# Refining a nanobody against an Aspergillus phospholipase/carboxylesterase

The target is a phospholipase/carboxylesterase from Aspergillus, possibly a single domain of it: MPGSKPYPAPLVIAPQRSDRHTHTLILLHGRGSNGERFGQVFLESTHIARRLPTVKFVFPTARKRRSTVLKRIPINQWFDNYSLEDPNTRTDLQVDGLEESIFVLRGLIDEEARLLNGEYSRVIIGGLSQGCATSVLCLLGGFPEDGEIKQLGGFIGMSGWLPFQREISRLLGSSKDESVTDDDDPFSHDDEDGEDVPGHVQAINHIRDILDLSAL

The starting binder is a 122-residue nanobody: QVQLQESGGGLVQAGGSLRLSCAASGTISGFYIQGWYRQAPGKEREFVATIMDNGDIDYADSVKGRFTISRDNAKNTVYLQMNSLKPEDTAVYYCAVFEFSLFSPPGDKLYWGQGTQVTVSS

Every structure and every statement about binding here comes from computational prediction, not measurement. Residues are numbered sequentially along each chain, without an antibody numbering scheme.

The site on the target includes a loop carrying R31, G32 and S33, helical residues R37 and V41, a stretch from V69 to I75, and L84. The nanobody's F31 in CDR1 rests against target G32, S33 and R37. In CDR2, D53 forms a salt bridge with target R37, while in CDR3, D108 forms one with target R31. Also in CDR3, F98 and F100 lie against target R31, and L102 and F103 against target V41. Framework residues Y37 and F47 help cover the target's L70, K71 and I73.

Each variant is built on the current lead, initially the starting design, and compared with it.

## Around the target's R31 loop

The first variant combines F31L, M52K, F98K and L110V, and is predicted to impair binding severely. It has no reliable docking position, so its new contacts are unknown. It removes aromatic rings from beside target R37 and R31, shortens a side chain on target L70 and adds positive charge near an arginine-bearing surface. Any of these could contribute.

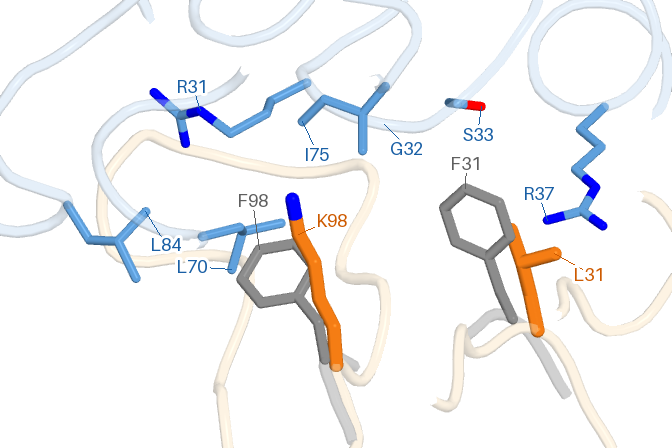
F31L and F98K, overlaid on the earlier pose near target R31, R37 and L70, with old side chains in gray, new ones in orange and target residues in blue. These views use one predicted model apiece and draw its polar contacts as dashes; the text goes by what most predictions agree on, which may be fewer bonds.

Together, N54P, F100W and P105V are predicted to impair binding. The larger W100 still meets target G32 but loses the contact F100 had with target R31. Positions 54 and 105 give up faint contacts. Gains elsewhere, including a salt bridge from binder D58 to target K64, apparently fail to compensate.

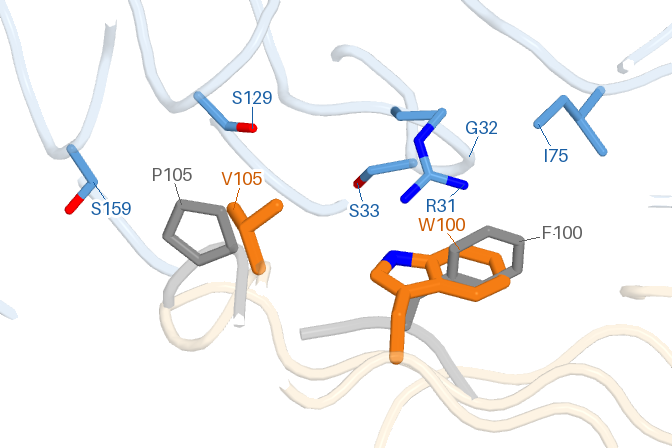
F100W and P105V near target R31, G32, S33 and S159.

With F31G, D53S and D108G, predicted binding is greatly impaired. The model cannot place this variant with confidence. It lacks the ring that covered target G32 and S33, along with the carboxylates that paired with target R37 and R31, so it plausibly has too little left to hold this region.

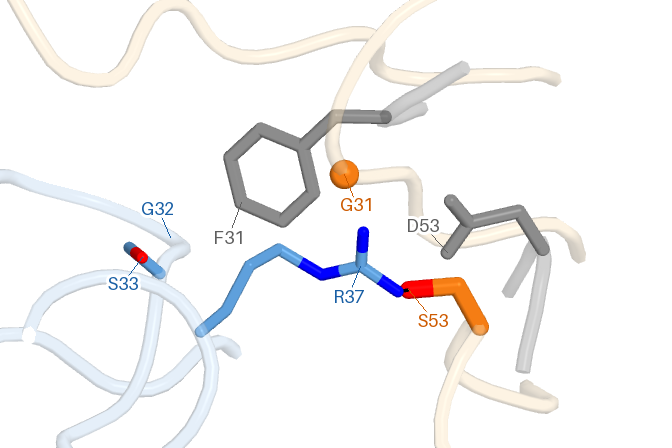
F31G and D53S beside target G32, S33 and R37.

F98K alone is predicted to impair binding sharply. F98 sits among target R31, L70 and L84, whereas the lysine variant finds no dependable pose. Because this mutation is isolated, the loss belongs to position 98. A positive charge is probably ill suited to a spot between leucines and an arginine.

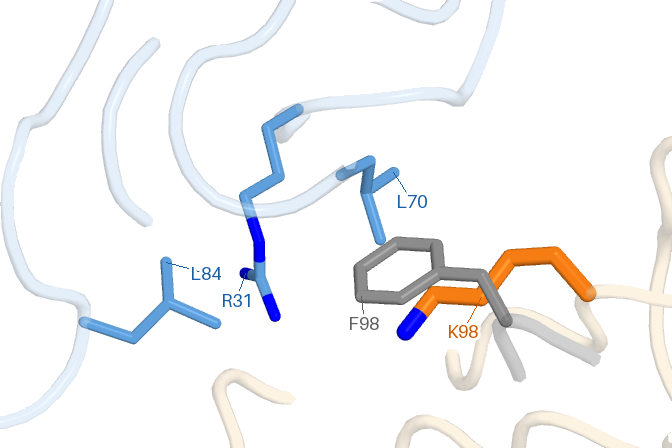
F98K among target R31, L70 and L84.

The set T50P, D58N, F100L and D108Y is predicted to impair binding. Again the docking is uncertain. Tyrosine cannot reproduce the salt bridge from D108 to target R31, and proline may distort the backbone where T50 meets target I73, but the effects cannot be separated.

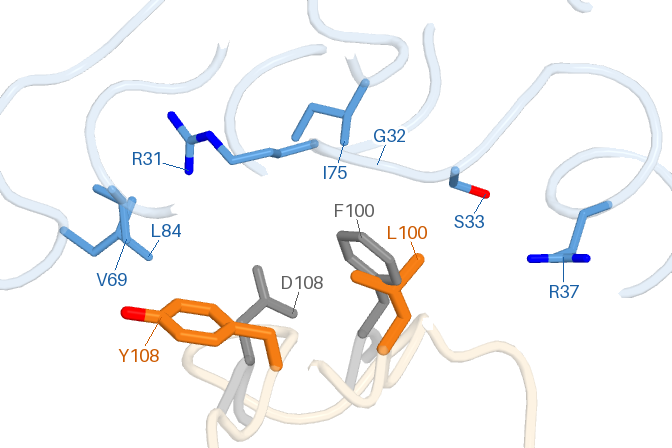
F100L and D108Y near target R31, G32, S33 and L84.

Predicted binding is also impaired by F31H, F98Q, F100E and L102H. All replace hydrophobic side chains with more polar ones, in positions that covered the target's R31 loop, L70, L84 and V41. Lost nonpolar contact is a reasonable explanation, though no trustworthy pose is available to check it.

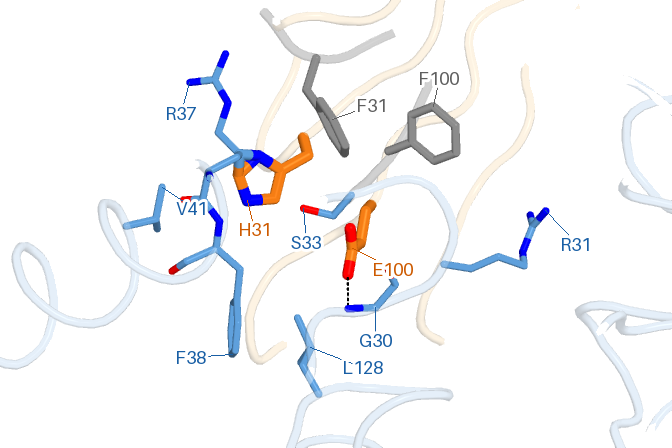
F31H and F100E near target R31, S33, R37 and V41.

## CDR2 at P74 and CDR3 at the helix

The combination M52Y, D53E, S101A and F103L is predicted to improve binding. M52 only grazed target G32, but Y52 lies against target K64 and P74 and hydrogen-bonds to the P74 backbone. E53 preserves the salt bridge with target R37, and A101 lightly meets target L128. Where F103 reached only target V41, L103 also reaches F38 and F42, a hydrophobic patch suited to a branched side chain. The credit cannot be divided, and all four mutations enter the current lead.

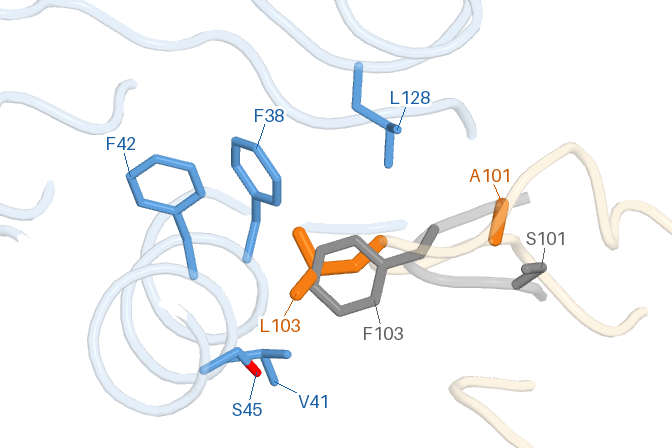
F103L and S101A beside target F38, V41, F42 and L128.

Adding I33M, Y52F and D108M is predicted to impair binding heavily. No convincing complex emerges. I33 made only light contacts, so the more evident losses are polar: phenylalanine lacks tyrosine's hydroxyl, the likely partner of the target P74 backbone, and methionine cannot form a salt bridge with target R31.

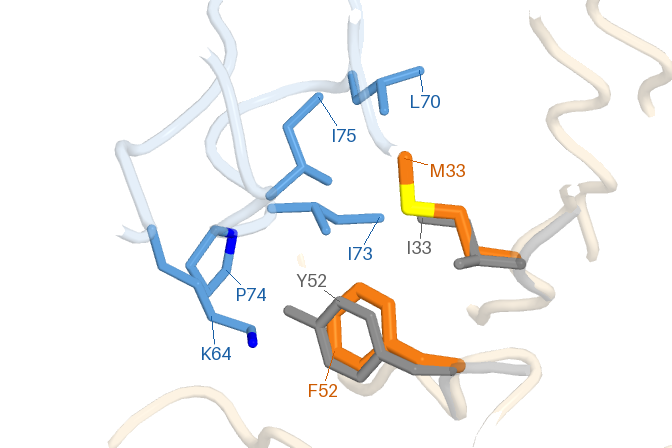
Y52F and I33M, overlaid on the earlier pose near target K64, I73, P74 and I75.

Y52W, L103F and D108L together cause a large predicted impairment. This variant also lacks a settled pose. It changes the ring at target P74, undoes the leucine that spanned target F38, V41 and F42, and removes the charge facing target R31, leaving several possible causes.

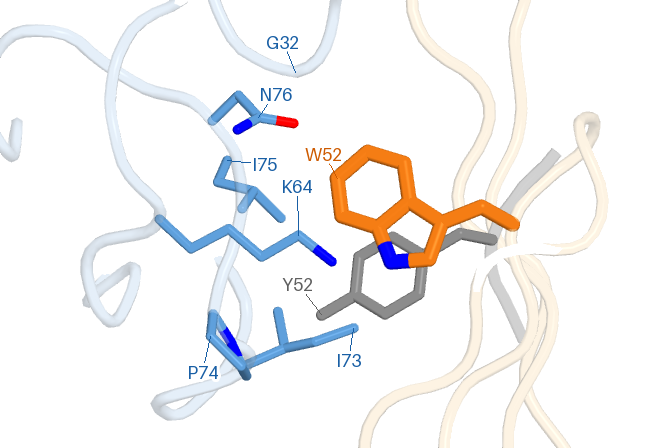
Y52W near target K64, I73, P74 and I75.

A variant with I33V, Y52W and F98L is predicted to impair binding markedly. W52 contacts target I75, giving up K64, P74 and the backbone hydrogen bond. L98 keeps target L70 but no longer reaches R31 or L84, and V33 has no consistent partner. Hydrophobic character alone seems insufficient without the shape to reach those neighbors.

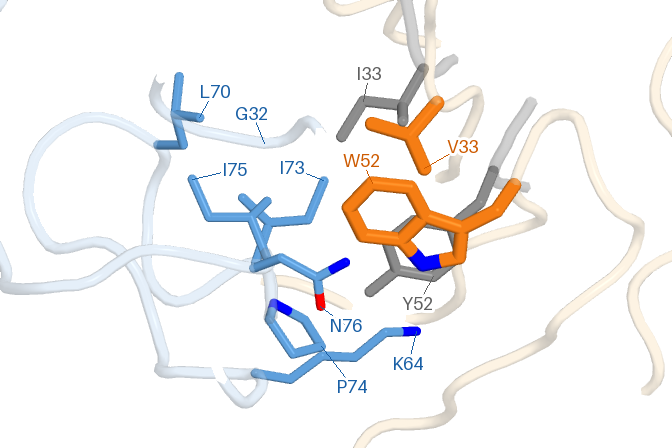
Y52W and I33V near target K64, L70, P74 and I75.

On its own, L102T is predicted to improve binding. In the current lead, L102 rests against target R37, while the smaller T102 merely brushes target L128. Binder L103 also loses its contact with target F38. These contacts do not explain the gain, but the mutation is isolated and so earns the credit. It joins the current lead.

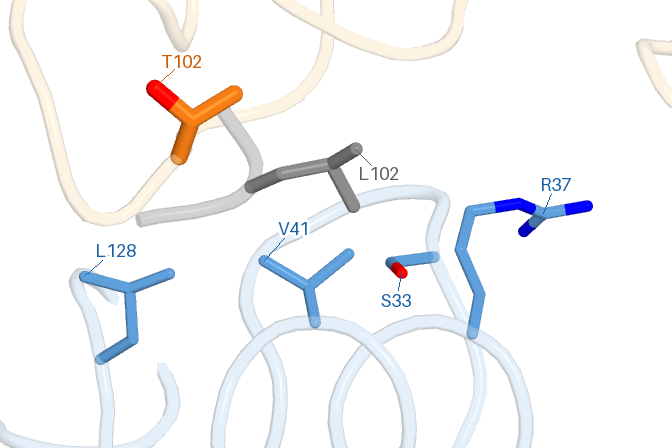
L102T near target S33, R37, V41 and L128.

## Between the R31 loop and the L70 patch

I33L, Y52N, F100Y and D108N are together predicted to impair binding substantially. In the current lead, D108 both pairs with target R31 and hydrogen-bonds to target S129. N108, similar in shape but neutral, keeps neither interaction. N52 loses hold of target P74, Y100 retains target G32 but not S33, and L33 stays peripheral. New contacts elsewhere do not appear to offset these losses.

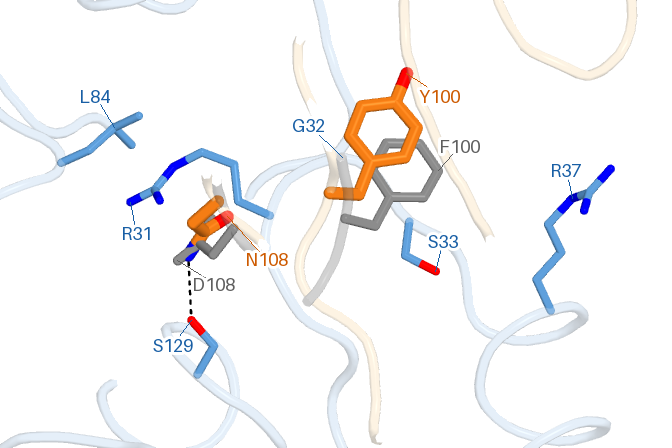
F100Y and D108N near target R31, G32, S33 and S129.

With E53Y, D58I, F98Y and T102A, predicted binding is essentially unchanged. Y98 keeps the contacts with target R31, L70 and L84 and adds a hydrogen bond to the R31 backbone. I58 settles against target I73 and P74, while A102 stays near target L128. Meanwhile, Y53 trades the salt bridge with target R37 for a hydrogen bond to N34, and binder D108 loses its bond to target S129. Gains and losses may cancel, and the current lead stays.

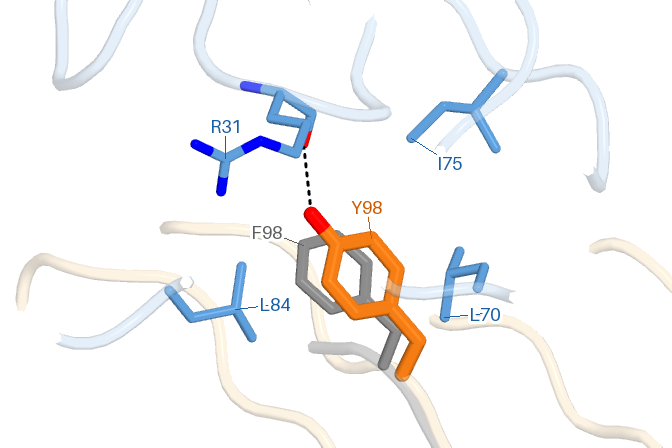
F98Y among target R31, L70, I75 and L84.

F98Q, F100Y and L110F are predicted to impair binding strongly. Q98 also hydrogen-bonds to the target R31 backbone, but unlike Y98 it abandons target L70 and L84, suggesting that this bond cannot replace nonpolar contact. Y100 moves from target G32 and S33 to R37, and F110 stays on target L70. Binder D108, although unmutated, loses its salt bridge.

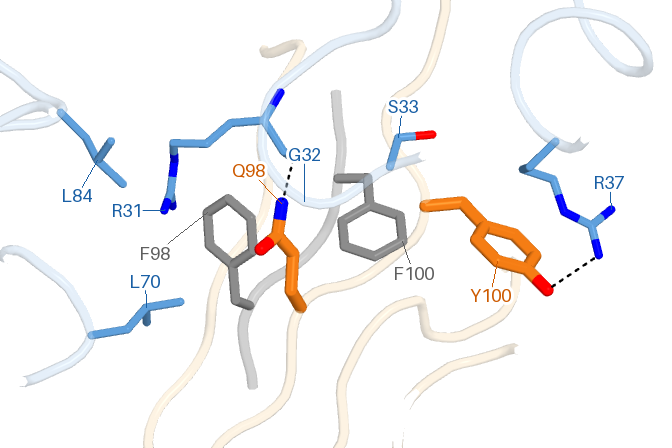
F98Q and F100Y near target R31, R37, L70 and L84.

The mutations F31V, F98W and F100E bring a steep predicted impairment. E100 gains a salt bridge with target R37 and a hydrogen bond to target S33. However, the short V31 hardly reaches target R37, W98 loses target L84, and binder D108 loses target S129. An attractive new charge pair evidently does not guarantee a better design.

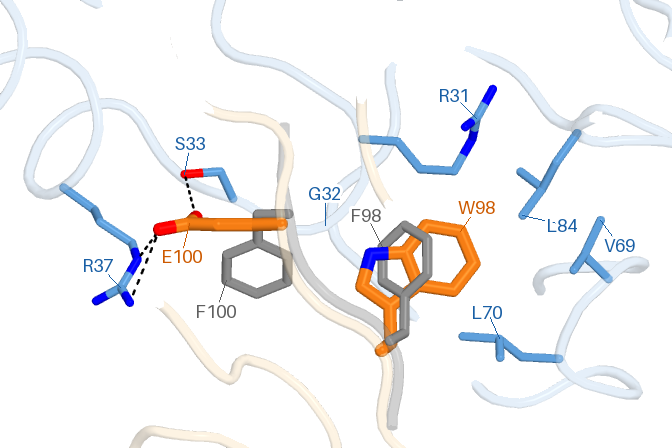
F98W and F100E near target R31, S33, R37 and L84.

At the same positions, F31Y, F98M and F100I are predicted to improve binding. Y31 keeps the contact with target R37 and now also lies against and hydrogen-bonds to target S33. Flexible M98 retains target R31, L70 and L84, and I100 retains target G32 and S33, so neither position requires a ring. Binder R45 and W112 gain target K71 and L110 gains target V69, although binder Y37 loses its hydrogen bond to the target L70 backbone. The mutations are carried forward as a group, their separate contributions unknown.

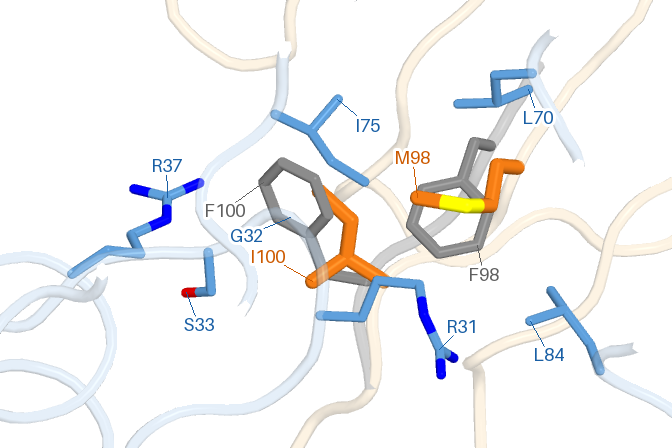
F98M and F100I near target R31, G32, S33, L70 and L84.

Introducing Y52L, I100Q, L103R and L110I is predicted to impair binding considerably. The nanobody shifts on the target. L52 loses the hydrogen bond to target P74, Q100 leaves target G32 and S33, and charged R103 leaves hydrophobic target V41 and F42. I110 spreads over target V69, L70 and L84, but binder Y31 loses its bond to target S33 and M98 loses target L84. The current lead is kept.

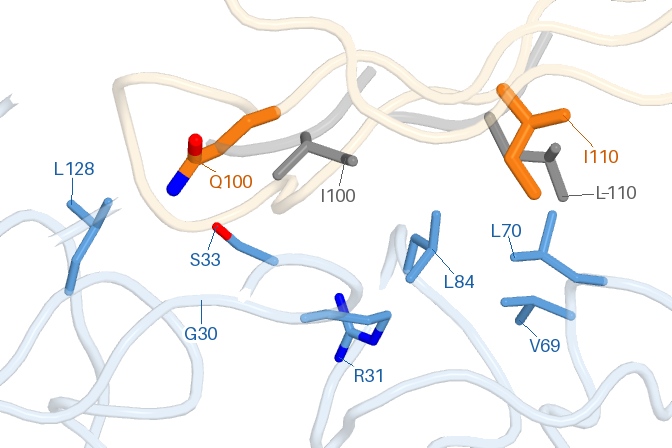
L110I and I100Q near target R31, S33, V69, L70 and L84.

## What the target asks of a binder

The best design carries F31Y, M52Y, D53E, F98M, F100I, S101A, L102T and F103L. It is predicted to bind far better than the start, with a confidently modelled interface.

Its sequence is: QVQLQESGGGLVQAGGSLRLSCAASGTISGYYIQGWYRQAPGKEREFVATIYENGDIDYADSVKGRFTISRDNAKNTVYLQMNSLKPEDTAVYYCAVMEIATLSPPGDKLYWGQGTQVTVSS

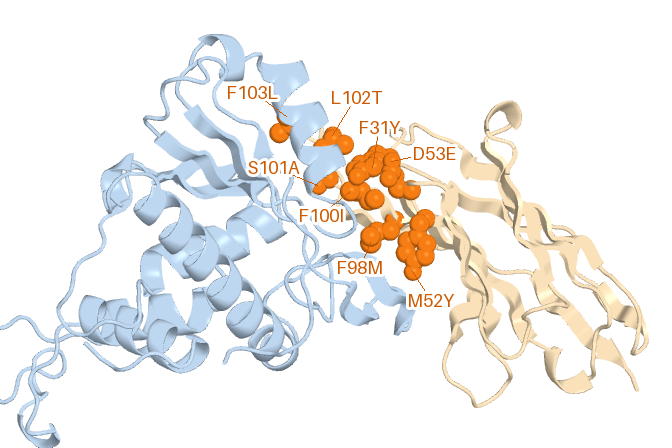
The final complex, with the target in pale blue, the binder in pale orange and side chains that differ from the start as orange spheres.

The predictions favor an uncharged side chain at binder position 98 that spans target R31, L70 and L84, as methionine, phenylalanine and tyrosine do. They favor aspartate at 108, facing target R31 and S129, and tyrosine at 52, against target I73 and P74. Every variant replacing that aspartate or tyrosine fares worse, though each also carries other mutations.

Around these positions, the models prefer Y31 on target S33 and R37, I100 on target G32 and S33, A101 on target L128, and L103 on target V41 and F42. Threonine is preferred over leucine at 102. The binder's Y37, R45, F47, T50, L110 and W112 complete the interface along the target stretch from V69 to I73.

The clearest thing to avoid is lysine at 98. The predictions also argue, less directly, against small side chains at 31, a charge at 103, and new polar contacts gained at the expense of the hydrophobic fit.